The starting design is a 93-residue minibinder against the glutaredoxin-like protein NrdH. It lays the face of a four-stranded sheet across a patch of helix and loop on the target. All structures and outcomes described here come from computation, not from measurement.

Target sequence: MNKKIRPKLYTLSTCVHCTATKKFLKENGIEFDYVDVDKLNGQKKREILTEMSKISGDMRFPTIVIGKKVIIGFYEDKVREALGL

Starting binder sequence: RININVERRLSRRELRRLERALLRLRREVERDPDRVARRYGARVERVGDDWLVNIGHGITVNFEDDGDIYQLIARPDISAREVARLFLRFVRR

The two are predicted to dock like this:
């Protein structure tokens, strides 16, 4: 795969839309990074939440970062567009 | 304890007022998170052992399982004083 943009996901391990996002990316052969925020604790969780606030003012899950684009919530059409699929 | 970037911009009195309001909200969320969501029009989520309360305006509160630790988190284009003002107005509903 010629990867130009590697998505980064801010997720909860218990979130259906987060799981759907991961499944969608895997099915389309897209390598991605993610962090399950509900699996973090202490200072690391605080750092990740602060990071998310800088990306978007809406603290929702999933938060999907693809290059310069930020998608709040799983919207397949928006994700396809951001990836050029 | 407030763990946000707003501490440098607020007076000690403003911080104490904010902290009292945050602790009161925490008790309400722990007792009945669904009631908090309905009363305040907030989005309340369980994130691991913590409560994440989205109050709108790009402002979110994270209440950690330890009652002494919480964060008031805001998008970067909102001043610390405006964050405090919006939060205090929100909890007075």
């Amino acid at each position: 795969m010629n990867k130009k943009i590697r998505p980064k996901l801010y997720t909860l391990s218990t979130c259906v839309h987060c799981t759907a996002t991961k499944k969608f990316l895997k099915e389309n052969g897209i390598e991605f990074d993610y962090v399950d925020v509900d699996k973090l604790n202490g200072q690391k969780k605080r750092e990740i939440l602060t990071e998310m606030s800088k990306i978007s003012g809406d603290m929702r899950f999933p938060t999907i970062v693809i290059g310069k684009k930020v998608i709040i919530g799983f919207y397949e059409d928006k994700v396809r567009e951001a990836l050029g699929l | 304890r407030i763990n946000i970037n707003v501490e440098r911009r607020l007076s000690r009195r403003e911080l104490r007022r904010l902290e009292r309001a945050l602790l009161r909200l925490r008790r309400e969320v722990e007792r009945d998170p669904d009631r908090v969501a309905r009363r305040y029009g907030a989005r309340v989520e369980r994130v691991g052992d913590d409560w994440l309360v989205n109050i709108g305006h790009g402002i979110t509160v994270n209440f950690e399982d330890d009652g002494d630790i919480y964060q008031l988190i805001a998008r970067p284009d909102i001043s610390a004083r405006e964050v405090a003002r919006l939060f205090l107005r929100f909890v007075r509903r």

In the middle of the interface, binder L52, N62 and I73 gather around target L49, with L52 also reaching target F61. Binder V47 rests against target L12, V37 and D38, and binder P76 against target K54. Binder D50 and E64 form salt bridges with target K45 and R46 respectively, while binder R43 and T60 meet the target loop that carries D58, M59 and R60. Each variant is made from the best design so far, the incumbent, and compared with it.

## G58Y

Binder G58 sits in a loop and only grazes target G57. With tyrosine in its place, the variant scores far below the incumbent. No reliable pose emerges, so there are no new contacts to read. The loop may need glycine's backbone freedom, or it may lack room for a ring.

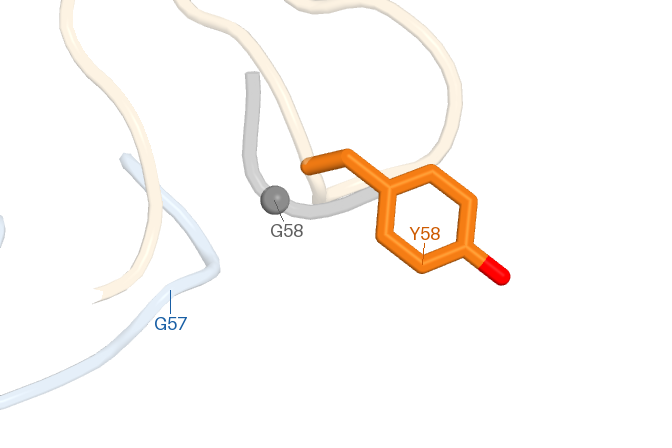
G58Y beside target G57, with the variant laid onto the earlier pose, the old side chain in gray, the new one in orange and the target in blue. Each close-up shows one of several predicted models, with close polar atoms joined by dashes; only those that persist from model to model count as bonds in the text.

## L52I

On the second strand, binder L52 lies against target L49 and F61. Changing it to isoleucine gives a variant that scores below the incumbent and cannot be placed on the target with confidence. Size and hydrophobicity are essentially the same, which suggests that branching next to the backbone is the wrong shape for this spot.

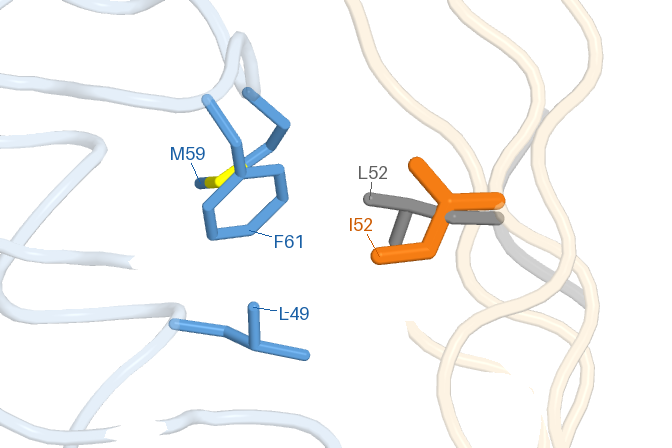
L52I with target L49, M59 and F61.

## E45Q

Binder E45, on the first strand, makes only glancing contact with target L12 and F61. Glutamine here scores above the incumbent, and the change is carried forward.

Q45 hydrogen-bonds to the backbone of target M59. Binder R43 trades its salt bridge with target D58 for a bond to that residue's backbone, which binder N54 now also engages, and binder D50 settles against target K45. An amide probably suits these nonpolar surroundings better than a charge, and it can donate a hydrogen bond where a carboxylate cannot.

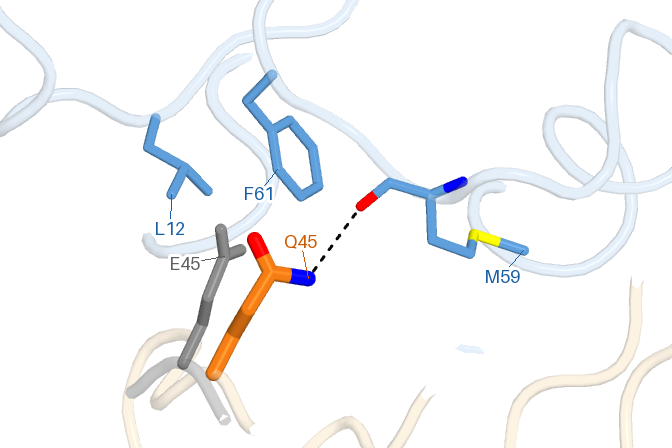
E45Q with target L12, M59 and F61.

## G67E

This change puts glutamate at binder G67, a loop position with no lasting target contact. The variant scores about level with the incumbent and is not kept. E67 does form a salt bridge with target R46, but binder E64 already pairs with that arginine, so a second acid may add little.

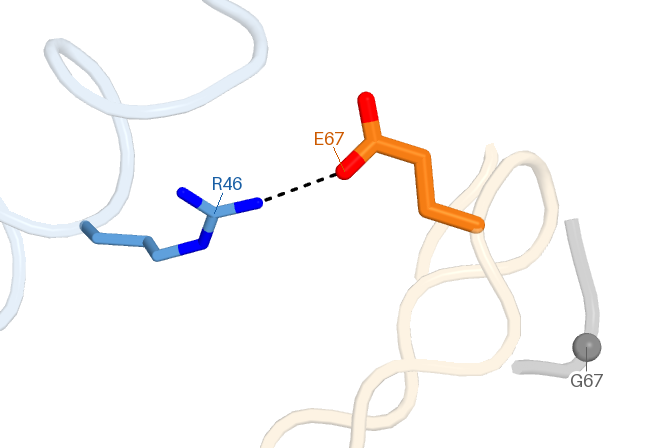
G67E with target R46, the old binder laid onto the new pose.

## T60S

Binder T60, on the third strand, leans on target M59, and serine removes its methyl group. The result scores above the incumbent and replaces it, so the design now carries E45Q and T60S.

S60 only brushes target G57 and M59, while binder N54 gains a hydrogen bond to the backbone of target G57. Binder D50, L52 and E64 lose their packing against target K45, L49 and R46 respectively. The smaller side chain may let the sheet meet the target loop more favorably, enough to outweigh those losses.

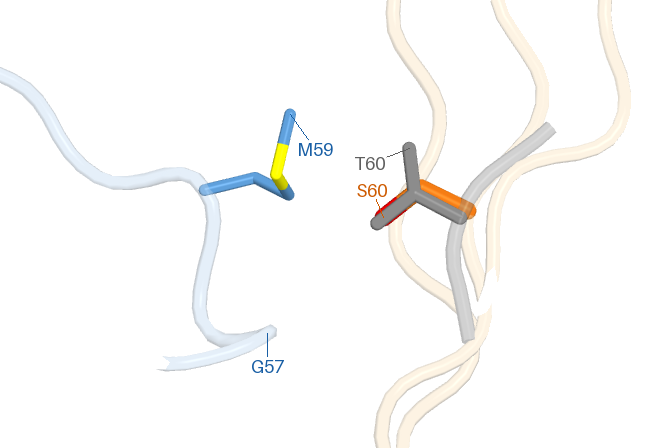
T60S with target G57 and M59.

## N62F

Further along the third strand, binder N62 touches target L49. A phenylalanine there scores below the incumbent. The ring spreads over target K45, R46 and L49, and neighboring binder residues add packing too, but binder Q71 loses its hydrogen bond to the backbone of target R46. That bond may be worth more than the added contact.

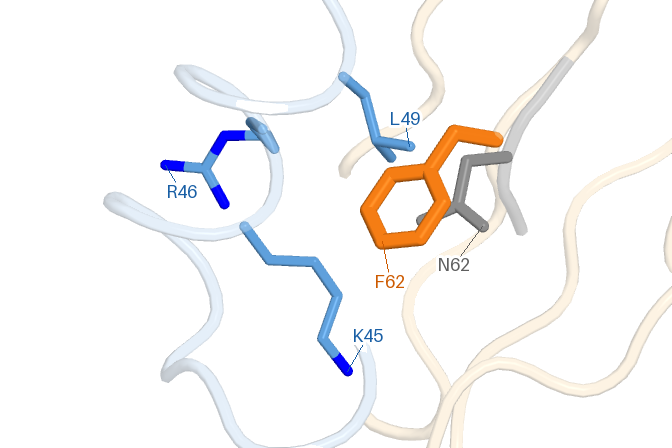
N62F with target K45, R46 and L49.

## Q71M

From the fourth strand, binder Q71 lies against target R46 and hydrogen-bonds both to its backbone and to target T50. The methionine variant scores far below the incumbent. The binder adopts a different pose, in which M71 just skims target M59. Methionine has similar reach but no amide, so glutamine's hydrogen bonds likely help fix the binder's position on the helix.

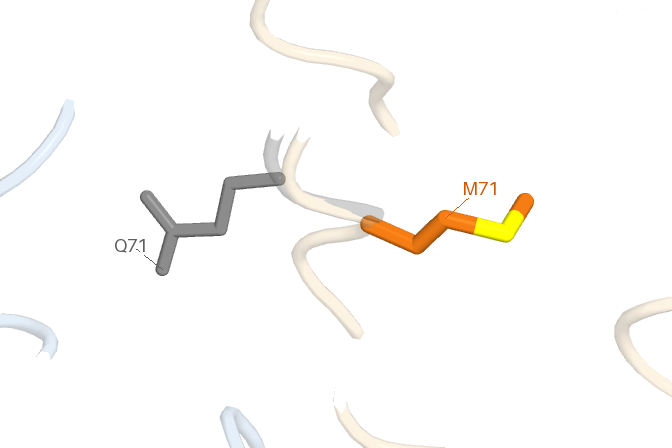
Q71M with the old binder laid onto the new pose and no target residue close enough to draw.

## E64Q

Binder E64 reaches from a loop to form a salt bridge with target R46. Changed to glutamine, it gives a variant that scores far below the incumbent.

Q64 still hydrogen-bonds to the arginine, but the charge pairing is gone. Elsewhere, binder R43 and N54 lose their bonds to the backbone of the target's G57–D58 stretch, though N54 gains another to target D58. The cost may come from both the missing charge and this looser hold on the loop.

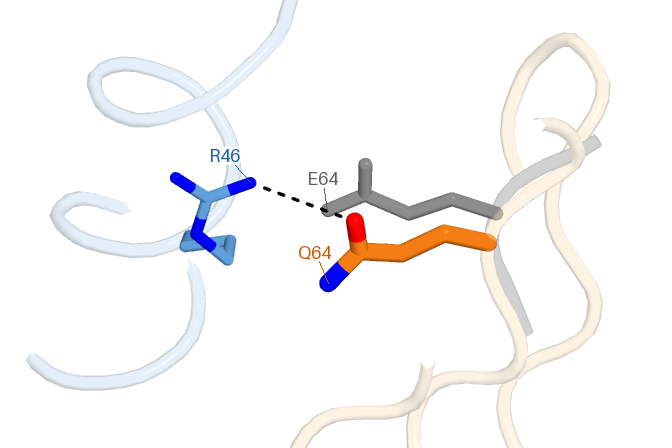
E64Q with target R46.

## D50Q

On the second strand, binder D50 forms a salt bridge with target K45. Glutamine, which is longer and neutral, scores far below the incumbent. The variant has no dependable pose, consistent with the ion pair helping to anchor the binder.

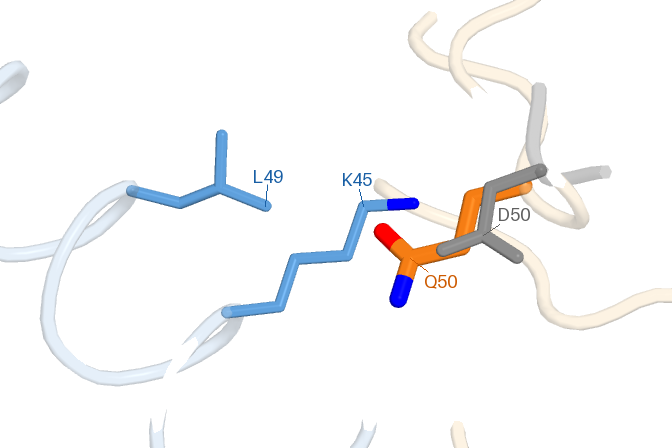
D50Q with target K45 and L49, the variant laid onto the earlier pose.

## D50Y

Tyrosine now replaces the same binder aspartate, the partner of target K45. This variant also scores far below the incumbent, and its placement is again uncertain. An aromatic ring can lie along a lysine side chain, but that apparently cannot stand in for the charge here.

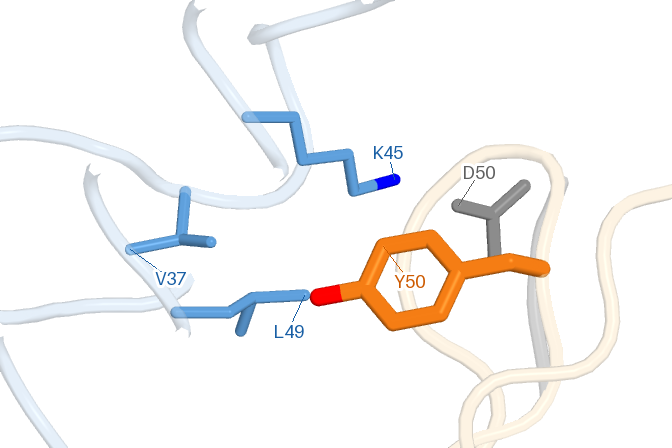
D50Y with target V37, K45 and L49, the variant laid onto the earlier pose.

## L52F

In the incumbent, binder L52 rests on target F61. Enlarging it to phenylalanine yields a variant that scores below the incumbent. F52 contacts target M59 instead, and binder Q45 loses its bond to that residue's backbone. Taken with the isoleucine result, this suggests that the site selects for leucine's shape and that hydrophobicity alone is not enough.

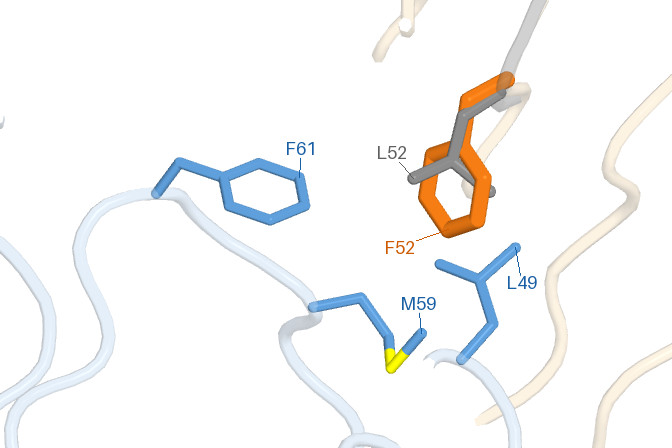
L52F with target L49, M59 and F61.

## V47F

Binder V47, on the first strand, nestles against target L12, V37 and D38, and its backbone hydrogen-bonds to target K45. With phenylalanine here, the design scores far below the incumbent.

F47 keeps those contacts and adds packing on target K45, L49 and F61, yet the bond from binder Q45 to the backbone of target M59 disappears. The ring may wedge the strand out of position, although the contacts do not fully explain so large a drop.

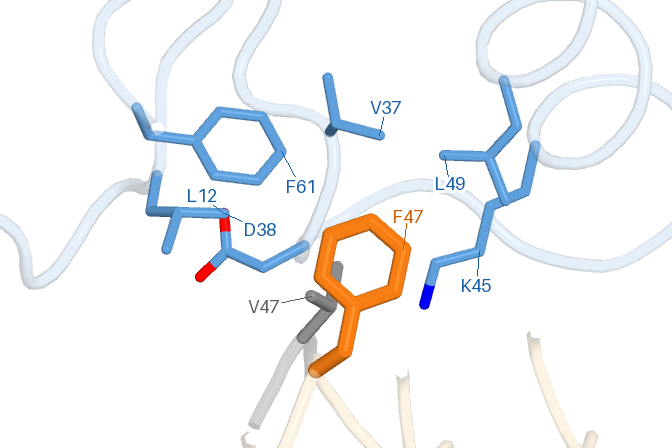
V47F with target L12, V37, D38, K45, L49 and F61.

## I73A

On the fourth strand, binder I73 presses on target L49. Trimmed to alanine, the variant scores below the incumbent. The pose shifts, bringing A73 against target D58 and M59. Binder N54 picks up contacts with target M59 and R60, while binder R43 and Q45 lose their bonds to the loop's backbone. A larger hydrophobic side chain seems necessary to keep this strand over the helix.

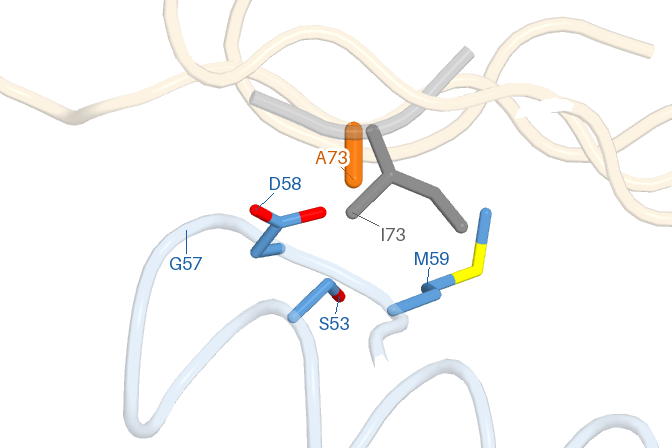
I73A with target S53, G57, D58 and M59, the old binder laid onto the new pose.

## L23E

Binder L23 lies in the first helix and has no steady contact with the target. Glutamate there scores about even with the incumbent, which stays. E23 makes no steady contact either, the likely reason for the neutral result.

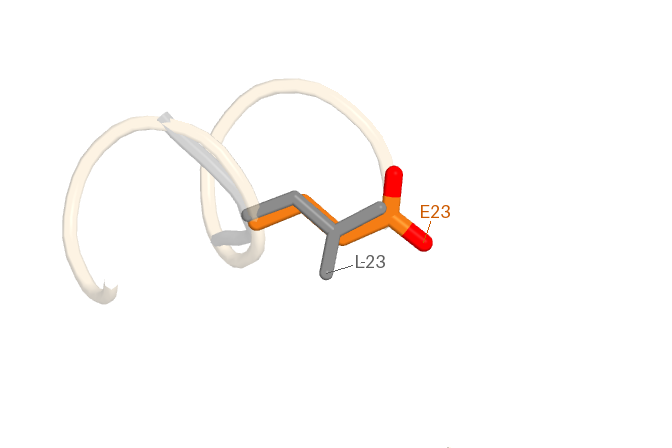
L23E, with no target residue close enough to draw.

## E64R

This change reverses the charge of binder E64, the salt-bridge partner of target R46. It scores below the incumbent. R64 sits close to the target arginine, so repulsion presumably replaces attraction. Both changes tried here point to a preference for the acid, but charge alone does not explain why arginine costs less than glutamine.

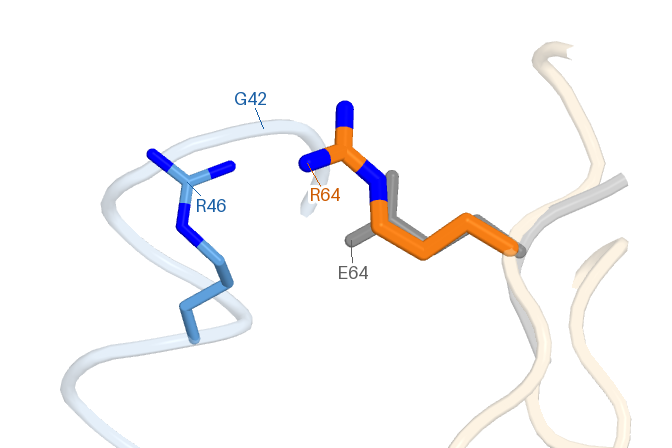
E64R with target G42 and R46.

## I73L

Binder I73, in contact with target L49, becomes its isomer leucine. The variant scores above the incumbent, and I73L joins E45Q and T60S. L73 holds on to target L49 and also reaches target S53, one helical turn along. Moving the branch outward probably lets the same bulk cover more of the helix.

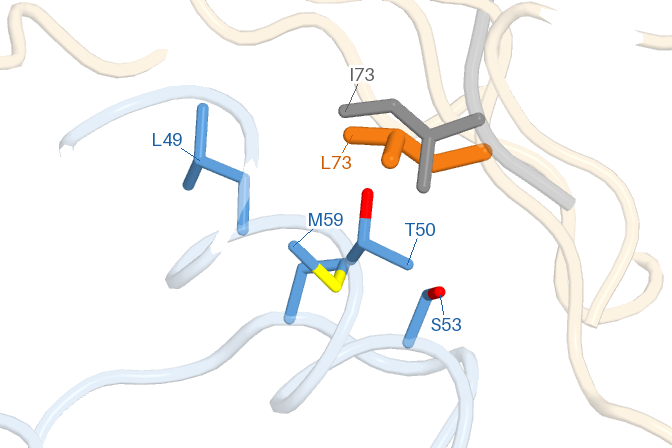
I73L with target L49, T50, S53 and M59.

## D50F

In the new incumbent, binder D50 both lies against target K45 and pairs with its charge. Phenylalanine in this position scores far below the incumbent.

F50 contacts target K45 and L49, binder D49 takes up a salt bridge with the lysine, and binder L73 reaches target T50. However, binder V47 comes off target L12 and binder L52 off target F61. The substitute ion pair appears not to make up for the original and the disturbed hydrophobic packing.

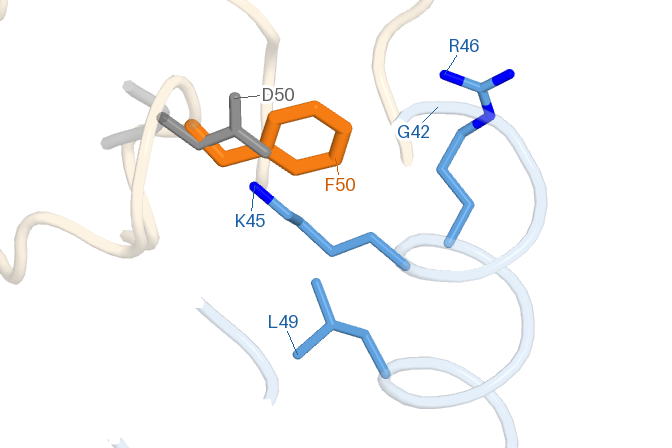
D50F with target G42, K45, R46 and L49.

## D50E

Glutamate lengthens binder D50 by one methylene while preserving the charge that pairs with target K45. The variant scores below the incumbent. E50 retains both the salt bridge and the packing, and binder V47 gains contact with the lysine, so the contacts do not explain the drop. The longer side chain may cost more to hold in place. The penalty is milder than for the uncharged replacements, suggesting that charge matters most and length next.

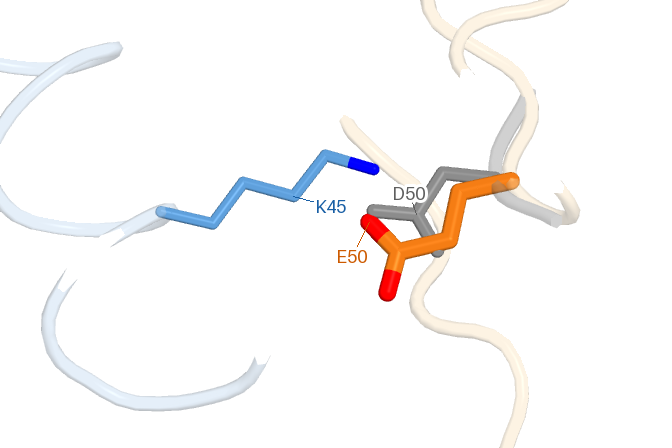
D50E with target K45.

## The resulting design

The best design carries E45Q, T60S and I73L. It scores far above the starting design, and its interface is predicted with confidence.

Final binder sequence: RININVERRLSRRELRRLERALLRLRREVERDPDRVARRYGARVQRVGDDWLVNIGHGISVNFEDDGDIYQLLARPDISAREVARLFLRFVRR

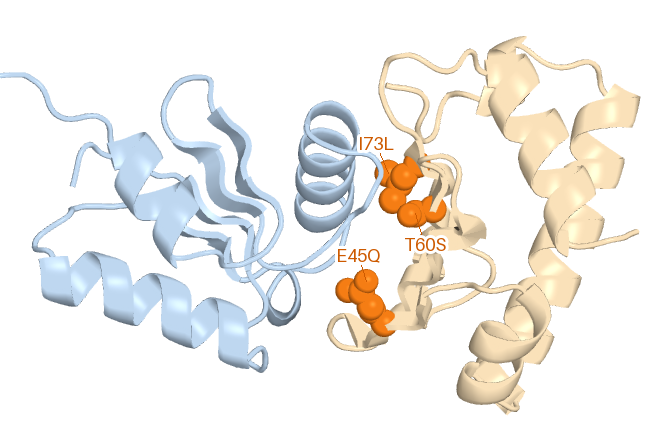
The whole final complex, with the target in pale blue, the binder in pale orange and the side chains that differ from the start as orange spheres.

## What this target wants

Along the target helix, the predictions favor acids opposite the basic residues: a short aspartate at binder position 50 for target K45, and glutamate at 64 for target R46. They also favor glutamine at 71, bonding to target T50 and the backbone of target R46.

For the hydrophobic contacts, they favor aliphatic side chains of modest size: valine at binder position 47 against target L12 and V37, leucine at 52 against target M59 and F61, and leucine at 73 across target L49 and S53. Facing the target loop, they favor neutral glutamine at binder position 45 and a small serine at 60, with binder R43 and N54 bonding to the loop's backbone. The bond that Q45 first makes is not among the final contacts, so its lasting benefit may be the removal of a charge.

The predictions argue against aromatic rings at binder positions 47, 50, 52, 58 and 62, against giving up either acid or the amide at 71, and against shrinking position 73 to alanine. Extra contact is a poor guide to predicted binding on this surface, especially when it displaces a hydrogen bond to the target's backbone.